A phenylalanine on a loop, directly after two methionines, gave this site a hydrophobic landmark among its lysines, histidines and other polar residues. The target was a DNA-formamidopyrimidine glycosylase family protein from Chitinophagaceae, possibly a single domain of it, and the binder was a helical miniprotein of 82 residues. All structures and binding effects described here were computed, not measured, and may be mistaken.

Target sequence: MPEGPSIIILKELLLPFKNRKVMAASGYAKIDIKNLLNKKITDIKSWGKHTLICFNGFTIRIHLMMFGSYRINEEKEKANPTLRLEFSKGERINFYTCAVKILEEPLDDI

Starting binder: MEEIKQELREVLEQAHNKKDLLKFLDEIYKKYAKNPEKKEFFKEQIEKLYNSWKEFYEEQDEGDDDNFRIDVFEEILKKVNQ

Structure prediction before any mutation:
């Protein structure tokens, strides 16, 4: 398995980014990447094999799949990130070969 | 069989578009196609990738382009099954 042990380790590595604002976003994921700019992460969750990066009003759902990986504050040589999030002080989160989707909260509950 | 997994991992990380991914996966297939056991393992890995990526994106109900990888995996499976 790439990245080895578990989604729990990824959650722990991402927790320091809670309450941090996205200063830039890029990658080839088919999501509205521009909508991520200036949004603050409100929570980091794990759910089954998914990692959830939560914002006010929406959540980025990430699944590493069979061969996904990630790098925090570094980049893989020769790899094109699925999603890269950049923060202040030059910090960044890079996801590679991951499935990425935006989950929007429902406006009404019935 | 670990070597096939590693080659798949590298190609998936390096491919930037549909054209490159298709080319790289085809190269892996051709490398192992003469060995029946390795050919079957390659096919199995691509089937797992296809099903997993398709399942993740099936929650979208519009007929838009979800991920170029799904199309490539489908095309490679057609070739392998010939």
């Amino acid at each position: 398995m790439p990245e080895g042990p578990s989604i729990i380790i990824l959650k722990e590595l991402l927790l320091p980014f809670k309450n941090r604002k996205v200063m830039a976003a890029s990658g080839y994921a088919k999501i509205d990447i521009k909508n991520l700019l200036n949004k603050k992460i409100t929570d980091i969750k794990s759910w089954g094999k998914h990692t959830l990066i939560c914002f006010n009003g929406f959540t980025i759902r990430i699944h590493l799949m069979m061969f996904g990986s990630y790098r925090i504050n570094e980049e893989k040589e020769k790899a094109n990130p699925t999603l890269r999030l950049e923060f202040s002080k030059g910090e960044r989160i890079n996801f590679y070969t991951c499935a990425v989707k935006i989950l929007e909260e429902p406006l009404d509950d019935i | 069989m670990e070597e096939i997994k590693q080659e798949l991992r590298e190609v998936l990380e390096q491919a930037h578009n549909k054209k490159d991914l298709l080319k790289f996966l085809d190269e892996i297939y051709k490398k192992y196609a003469k060995n029946p056991e390795k050919k079957e393992f390659f096919k199995e890995q691509i089937e797992k990738l296809y099903n997993s990526w398709k399942e993740f994106y099936e929650e979208q109900d519009e007929g838009d382009d979800d991920n170029f990888r799904i199309d490539v995996f489908e095309e490679i499976l057609k070739k392998v099954n010939q």

In the starting model, binder helix 1 lay against the target's Phe67 and reached its Lys76 and Asn80. Helix 3 covered the target's Met65, Met66 and neighboring strands, while helix 4 touched its Tyr28. Each variant carried one edit to the incumbent, the best binder so far, and was judged against it.

Changing glutamine 14 to arginine, in helix 1, left predicted binding about the same. Both side chains only grazed the target's Lys78, and the starting design remained the incumbent.

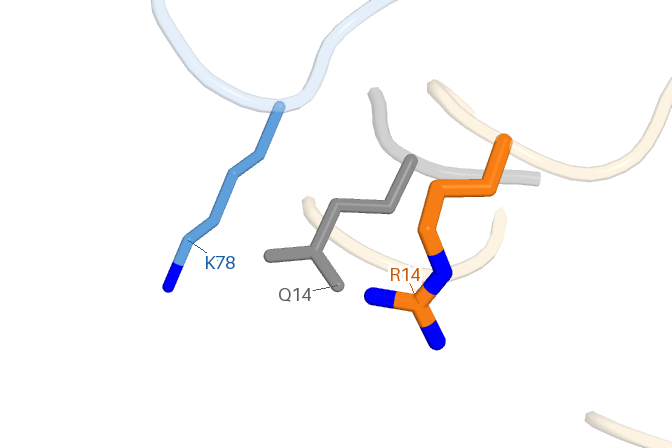
Glutamine 14 to arginine beside target Lys78, with the old side chain gray, the new one orange and target residues blue. Only one of the repeated predictions is pictured each time, with dashes for its possible hydrogen bonds; only those that persist from model to model count as bonds in the text.

The variant with phenylalanine 56 to isoleucine, in helix 3, was roughly level by the score and was not kept. The ring had rested against the target's His50, Arg61, His63, Ala99, Val100 and Lys101, whereas isoleucine reached only His63 and Met65. The contacts did not explain why this smaller footprint cost so little.

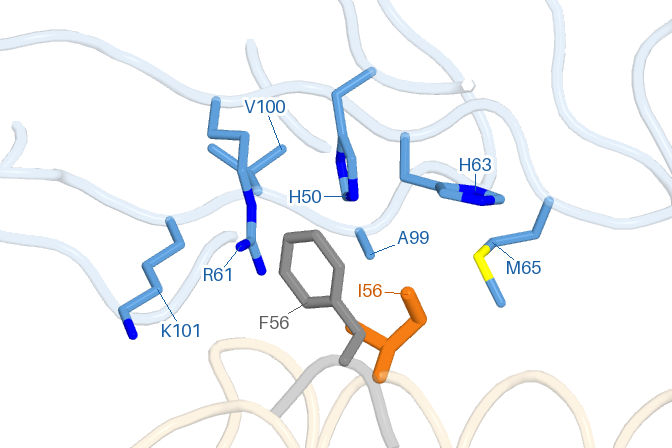
Phenylalanine 56 to isoleucine among target His50, Arg61, His63, Met65 and Ala99 through Lys101.

Glutamate 13 to lysine, in helix 1, gave a far poorer predicted binder. Glutamate had formed a salt bridge with target Lys76 and a backbone-to-backbone hydrogen bond with target Asn80. The variant could not be placed reliably, plausibly because like charges now faced each other.

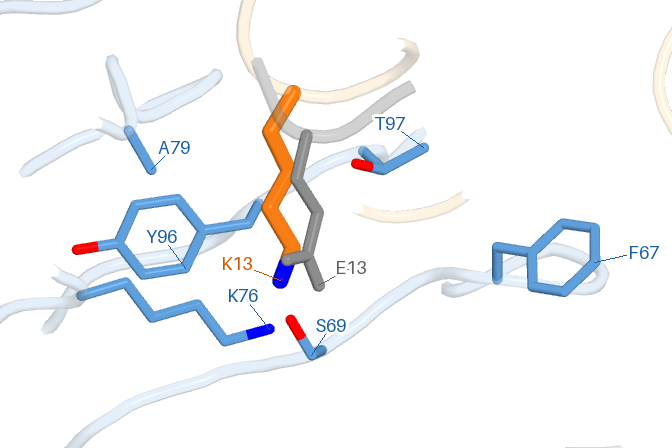
Glutamate 13 to lysine near target Lys76, Ala79 and Tyr96.

With leucine 8 to tyrosine, also in helix 1, the modelled interface deteriorated. Leucine had nestled against target Phe67, and no dependable binding geometry emerged with tyrosine. The larger, more polar ring may have fitted poorly there.

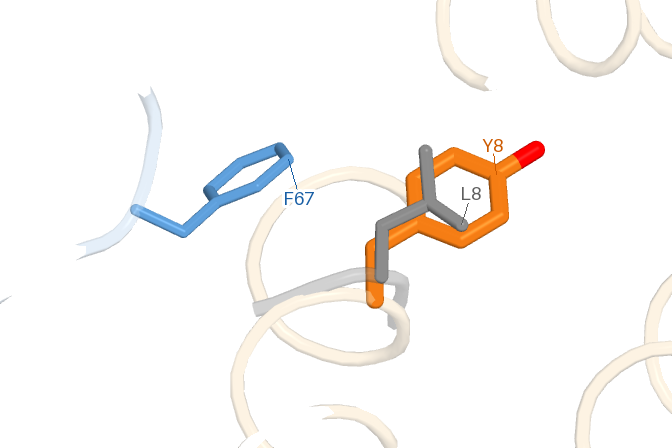
Leucine 8 to tyrosine beside target Phe67.

Arginine 9 to serine, one residue along, made little difference to the calculation and was not adopted. Serine still met target Phe67, although binder Leu12 and Trp53 lost some packing and binder Tyr57 lost its hydrogen bond to the backbone of target Val100.

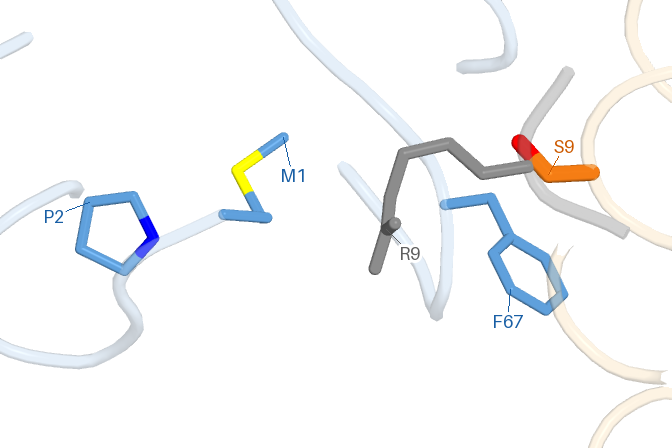
Arginine 9 to serine with target Met1, Pro2 and Phe67.

The loop edit aspartate 65 to serine was neither favored nor disfavored. Aspartate had only brushed target Lys30, and serine found no lasting partner. New backbone hydrogen bonds elsewhere, to the target's Asn80 and Lys101, were not enough to displace the incumbent.

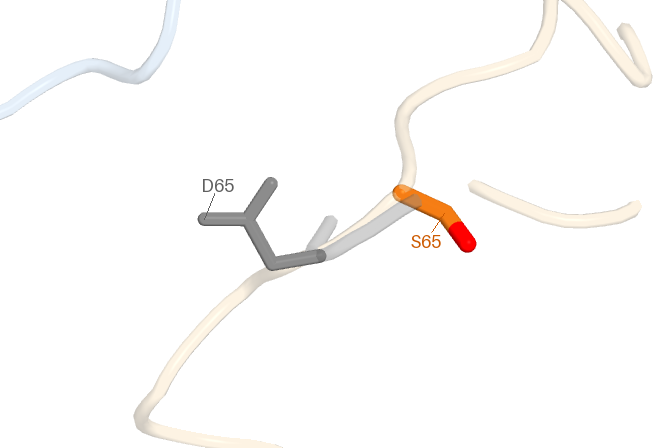
Aspartate 65 to serine, with the old binder laid onto the new pose.

Glutamate 59 to lysine, in helix 3, was predicted to bind about as well as the incumbent, which stayed. A salt bridge to target Arg61 disappeared, and lysine made no stable contact in its place. Unlike the ion pair at binder position 13, this one appeared dispensable.

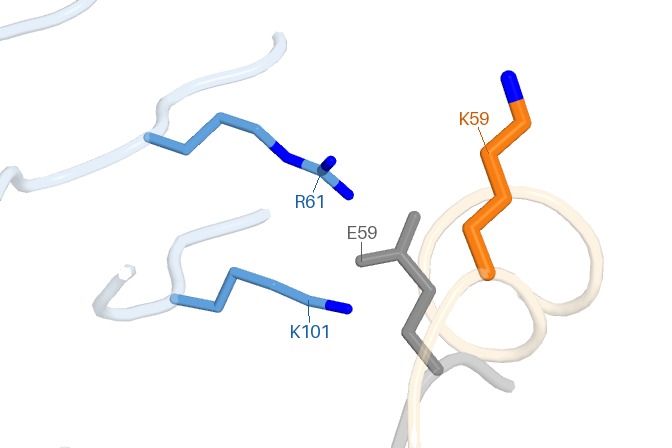
Glutamate 59 to lysine with target Arg61 and Lys101.

Tryptophan 53 to phenylalanine, in helix 3, gave a far better predicted binder and became the incumbent. Tryptophan had touched the target's Met65, Thr97, Cys98 and Ala99, of which phenylalanine kept Met65 and Ala99. Meanwhile binder Phe56 gained packing against target Met65, binder Tyr57 settled against target Val100, and binder Ala15 made a backbone hydrogen bond to target Asn80. The smaller ring probably let its neighbors seat more closely.

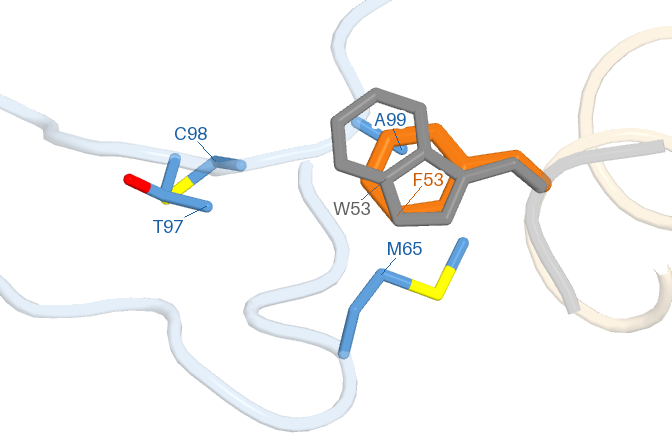
Tryptophan 53 to phenylalanine with target Met65, Thr97, Cys98 and Ala99.

Lysine 5 to tyrosine, in helix 1, was inferior by the score to this new incumbent. Tyrosine lay against target Phe67, which lysine had only skimmed, but binder Asp64 and Asn67 lost hydrogen bonds to the target backbone at Ile102 and Tyr28. The local gain seemed to come at the expense of distant contacts.

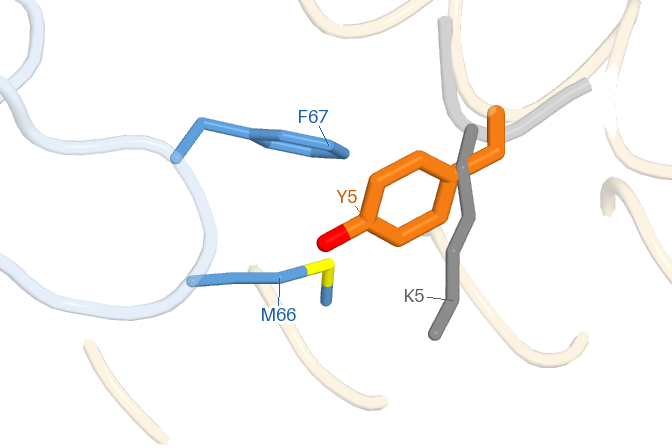
Lysine 5 to tyrosine with target Met66 and Phe67.

Lysine 48 to tryptophan, in helix 3, was strongly disfavored by the calculation. Lysine had leaned on target Met66, and tryptophan reached Met65 as well. However, binder Leu49 lost Met66, and binder Asp64 parted from the target's Ile31 and Ile102, suggesting that the bulky indole disturbed the seating of the helix.

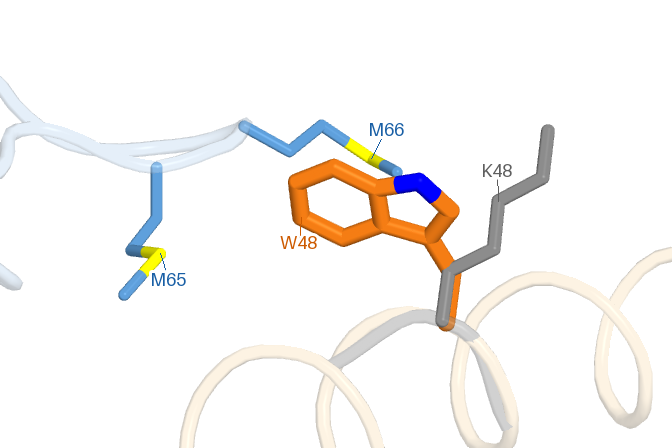
Lysine 48 to tryptophan with target Met65 and Met66.

Arginine 9 to serine, now made alongside binder Phe53, was predicted to bind far worse. Serine again kept contact with target Phe67, but elsewhere packing against the target's Lys78, Val100 and Ile31 was lost, with a gain at Lys101. An edit tolerated in the starting design had become costly, perhaps because the adjusted fit relied more on the long side chain.

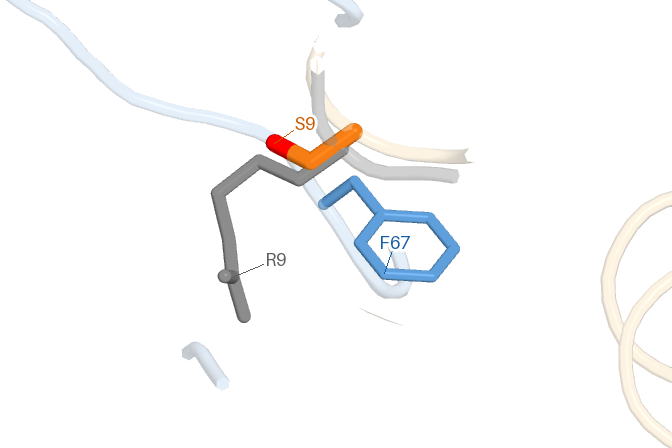
Arginine 9 to serine beside target Phe67.

Glutamine 14 to arginine, repeated on this incumbent, left the score essentially unchanged and was not retained. Glutamine's packing against target Lys78 gave way to glancing contacts with Lys78 and Asn80, while binder Glu13 picked up target Ala79.

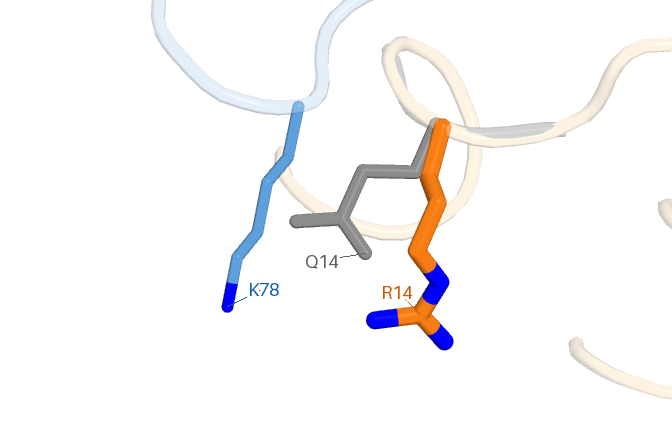
Glutamine 14 to arginine beside target Lys78.

Glutamate 13 to valine was far inferior by the score. Valine could not form the salt bridge to target Lys76, and the model found no trustworthy placement. Since both removing and reversing the charge were costly, the carboxylate itself probably mattered.

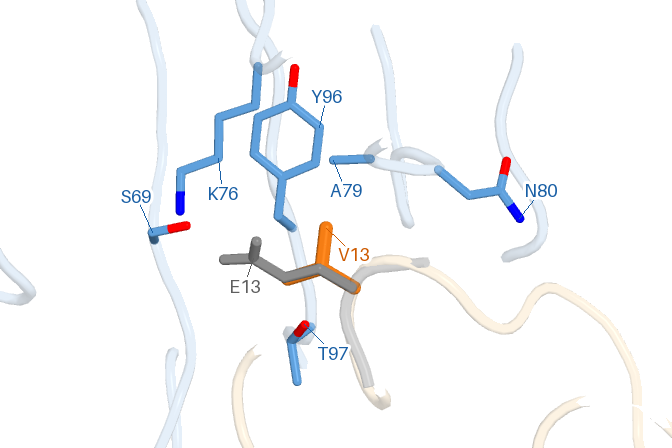
Glutamate 13 to valine, laid onto the earlier design's pose, near target Lys76, Ala79 and Asn80.

With phenylalanine 56 to leucine, the modelled interface deteriorated sharply. The ring had spanned the target's strands from His50 and His63 to Lys101 and also touched its Met65; with leucine, the binding mode was uncertain. Isoleucine had been tolerated beside binder Trp53, so dependence on the ring may have arisen with Phe53, although the two aliphatic side chains also differ in shape.

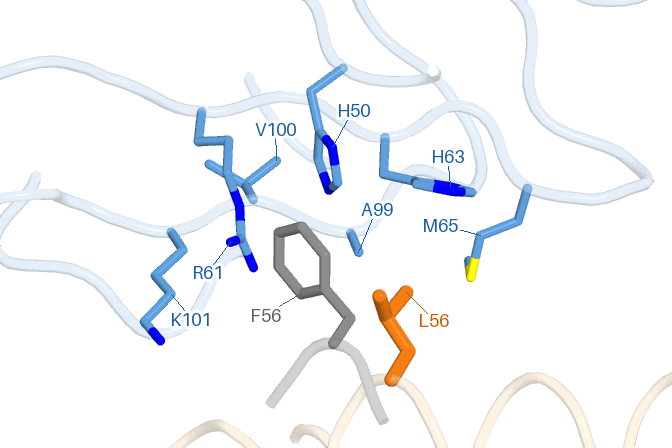
Phenylalanine 56 to leucine among target His50, Arg61, His63, Met65 and Ala99 through Lys101.

Phenylalanine 56 to glutamine produced a much poorer predicted binder. Again no reliable complex emerged. A flexible, polar amide was presumably no substitute for a flat hydrophobic face on this patch.

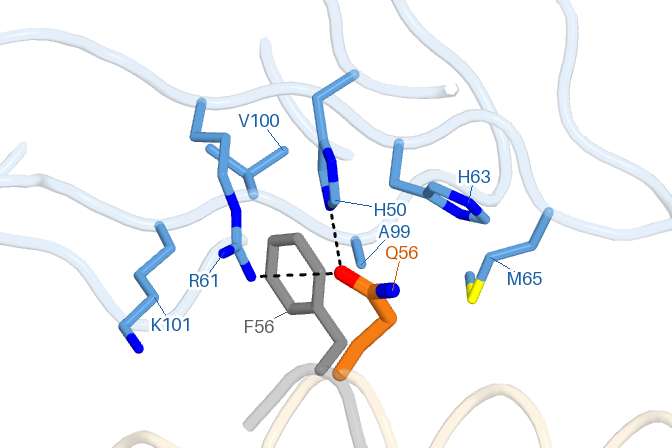
Phenylalanine 56 to glutamine among target His50, Arg61, His63, Met65 and Ala99 through Lys101.

Leucine 49 to phenylalanine, in helix 3, was heavily disfavored by the calculation. The ring kept the target's Met66 and Phe67 and added Met65, yet binder Tyr57 lost its packing on target Val100, and binder Asp64 lost the target's Ile31 and Ile102. As at position 48, extra bulk over the methionines seemed to loosen the fit farther along.

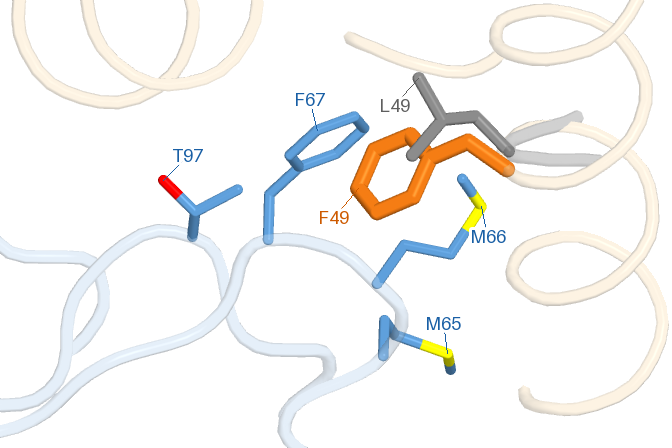
Leucine 49 to phenylalanine with target Met65, Met66, Phe67 and Thr97.

Alanine 15 to valine, in the loop after helix 1, was predicted to bind much worse. Alanine's backbone hydrogen bond to target Asn80 vanished, and valine held no persistent contact. Binder His16 gained target Tyr28, but binder Leu12, Glu13 and Phe53 all lost packing. The branched side chain may have bent the loop away from its earlier course.

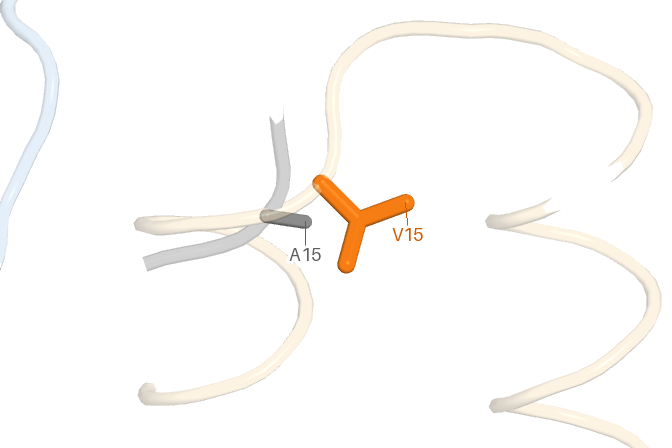
Alanine 15 to valine in the binder.

Histidine 16 to serine, in the same loop, was superior by the score and became the incumbent. Histidine had touched target Asn80, while serine touched both Asn80 and Tyr28. Backbone hydrogen bonds formed from binder Leu12 to target Thr97 and from binder Gln14 to Asn80, the latter replacing Ala15's, though packing against the target's Lys78 and Ile31 was lost. The small polar residue probably allowed the loop to settle more comfortably.

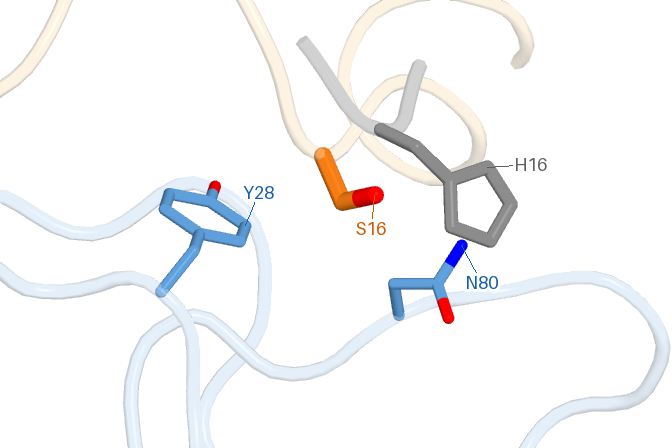
Histidine 16 to serine with target Tyr28 and Asn80.

Leucine 8 to arginine, in helix 1, yielded a far poorer predicted binder. Arginine scarcely reached target Phe67, and the binder shifted: its Arg9 left Phe67 and its Leu12 left target Thr97. A new hydrogen bond from binder Gln60 to target Arg61 did not compensate. Together with the tyrosine variant, this suggested that position 8 needed a compact nonpolar side chain.

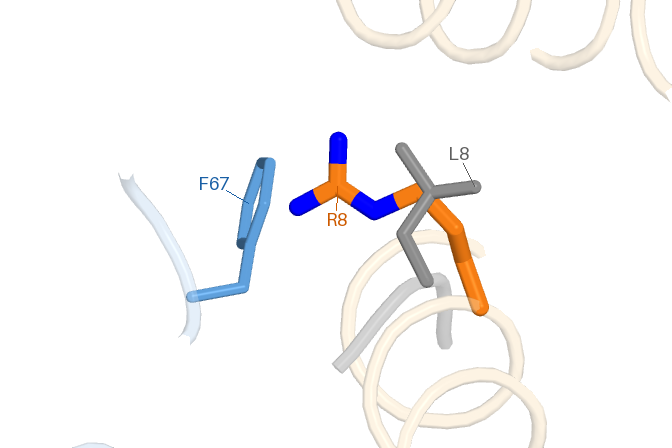
Leucine 8 to arginine beside target Phe67.

The best design overall carried two edits, tryptophan 53 to phenylalanine and histidine 16 to serine. It was predicted to bind far better than the starting design, and its interface was modelled with confidence.

Final binder: MEEIKQELREVLEQASNKKDLLKFLDEIYKKYAKNPEKKEFFKEQIEKLYNSFKEFYEEQDEGDDDNFRIDVFEEILKKVNQ

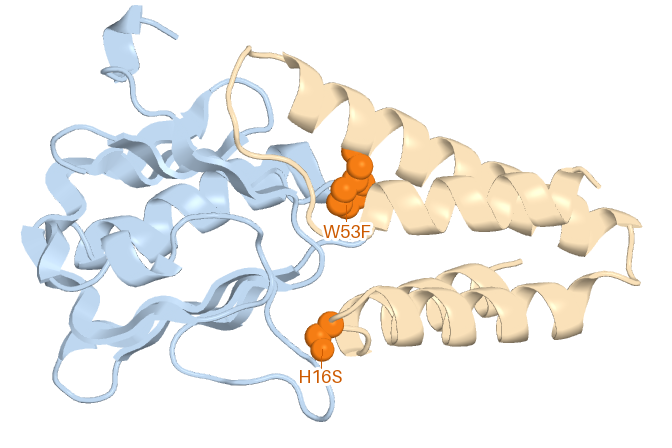
The whole final complex, with the target pale blue, the binder pale orange and the edited side chains, Phe53 and Ser16, as orange spheres.

For this target, the predictions favored hydrophobic side chains of closely matched size: binder Leu8 and Leu49 against the target's Met66 and Phe67 loop, binder Phe53 between the target's Met65 and Ala99, and, alongside Phe53, binder Phe56 across the strands. Binder Leu12 and Tyr57 added contacts but were never varied. At the polar edge, the calculation favored glutamate at binder position 13, facing target Lys76, followed by small residues, alanine at 15 and serine at 16, near target Asn80. Binder Arg9 was better retained once Phe53 was present, whereas positions 14, 59 and 65 tolerated the edits tried.

The predictions argued against losing the negative charge at binder position 13, placing a large polar or charged residue at 8, putting valine at 15, or adding aromatic bulk at 5, 48 or 49. Those three aromatic edits each gained local contact while losing contacts elsewhere, so the favored side chain appeared to be the one that let the whole interface close.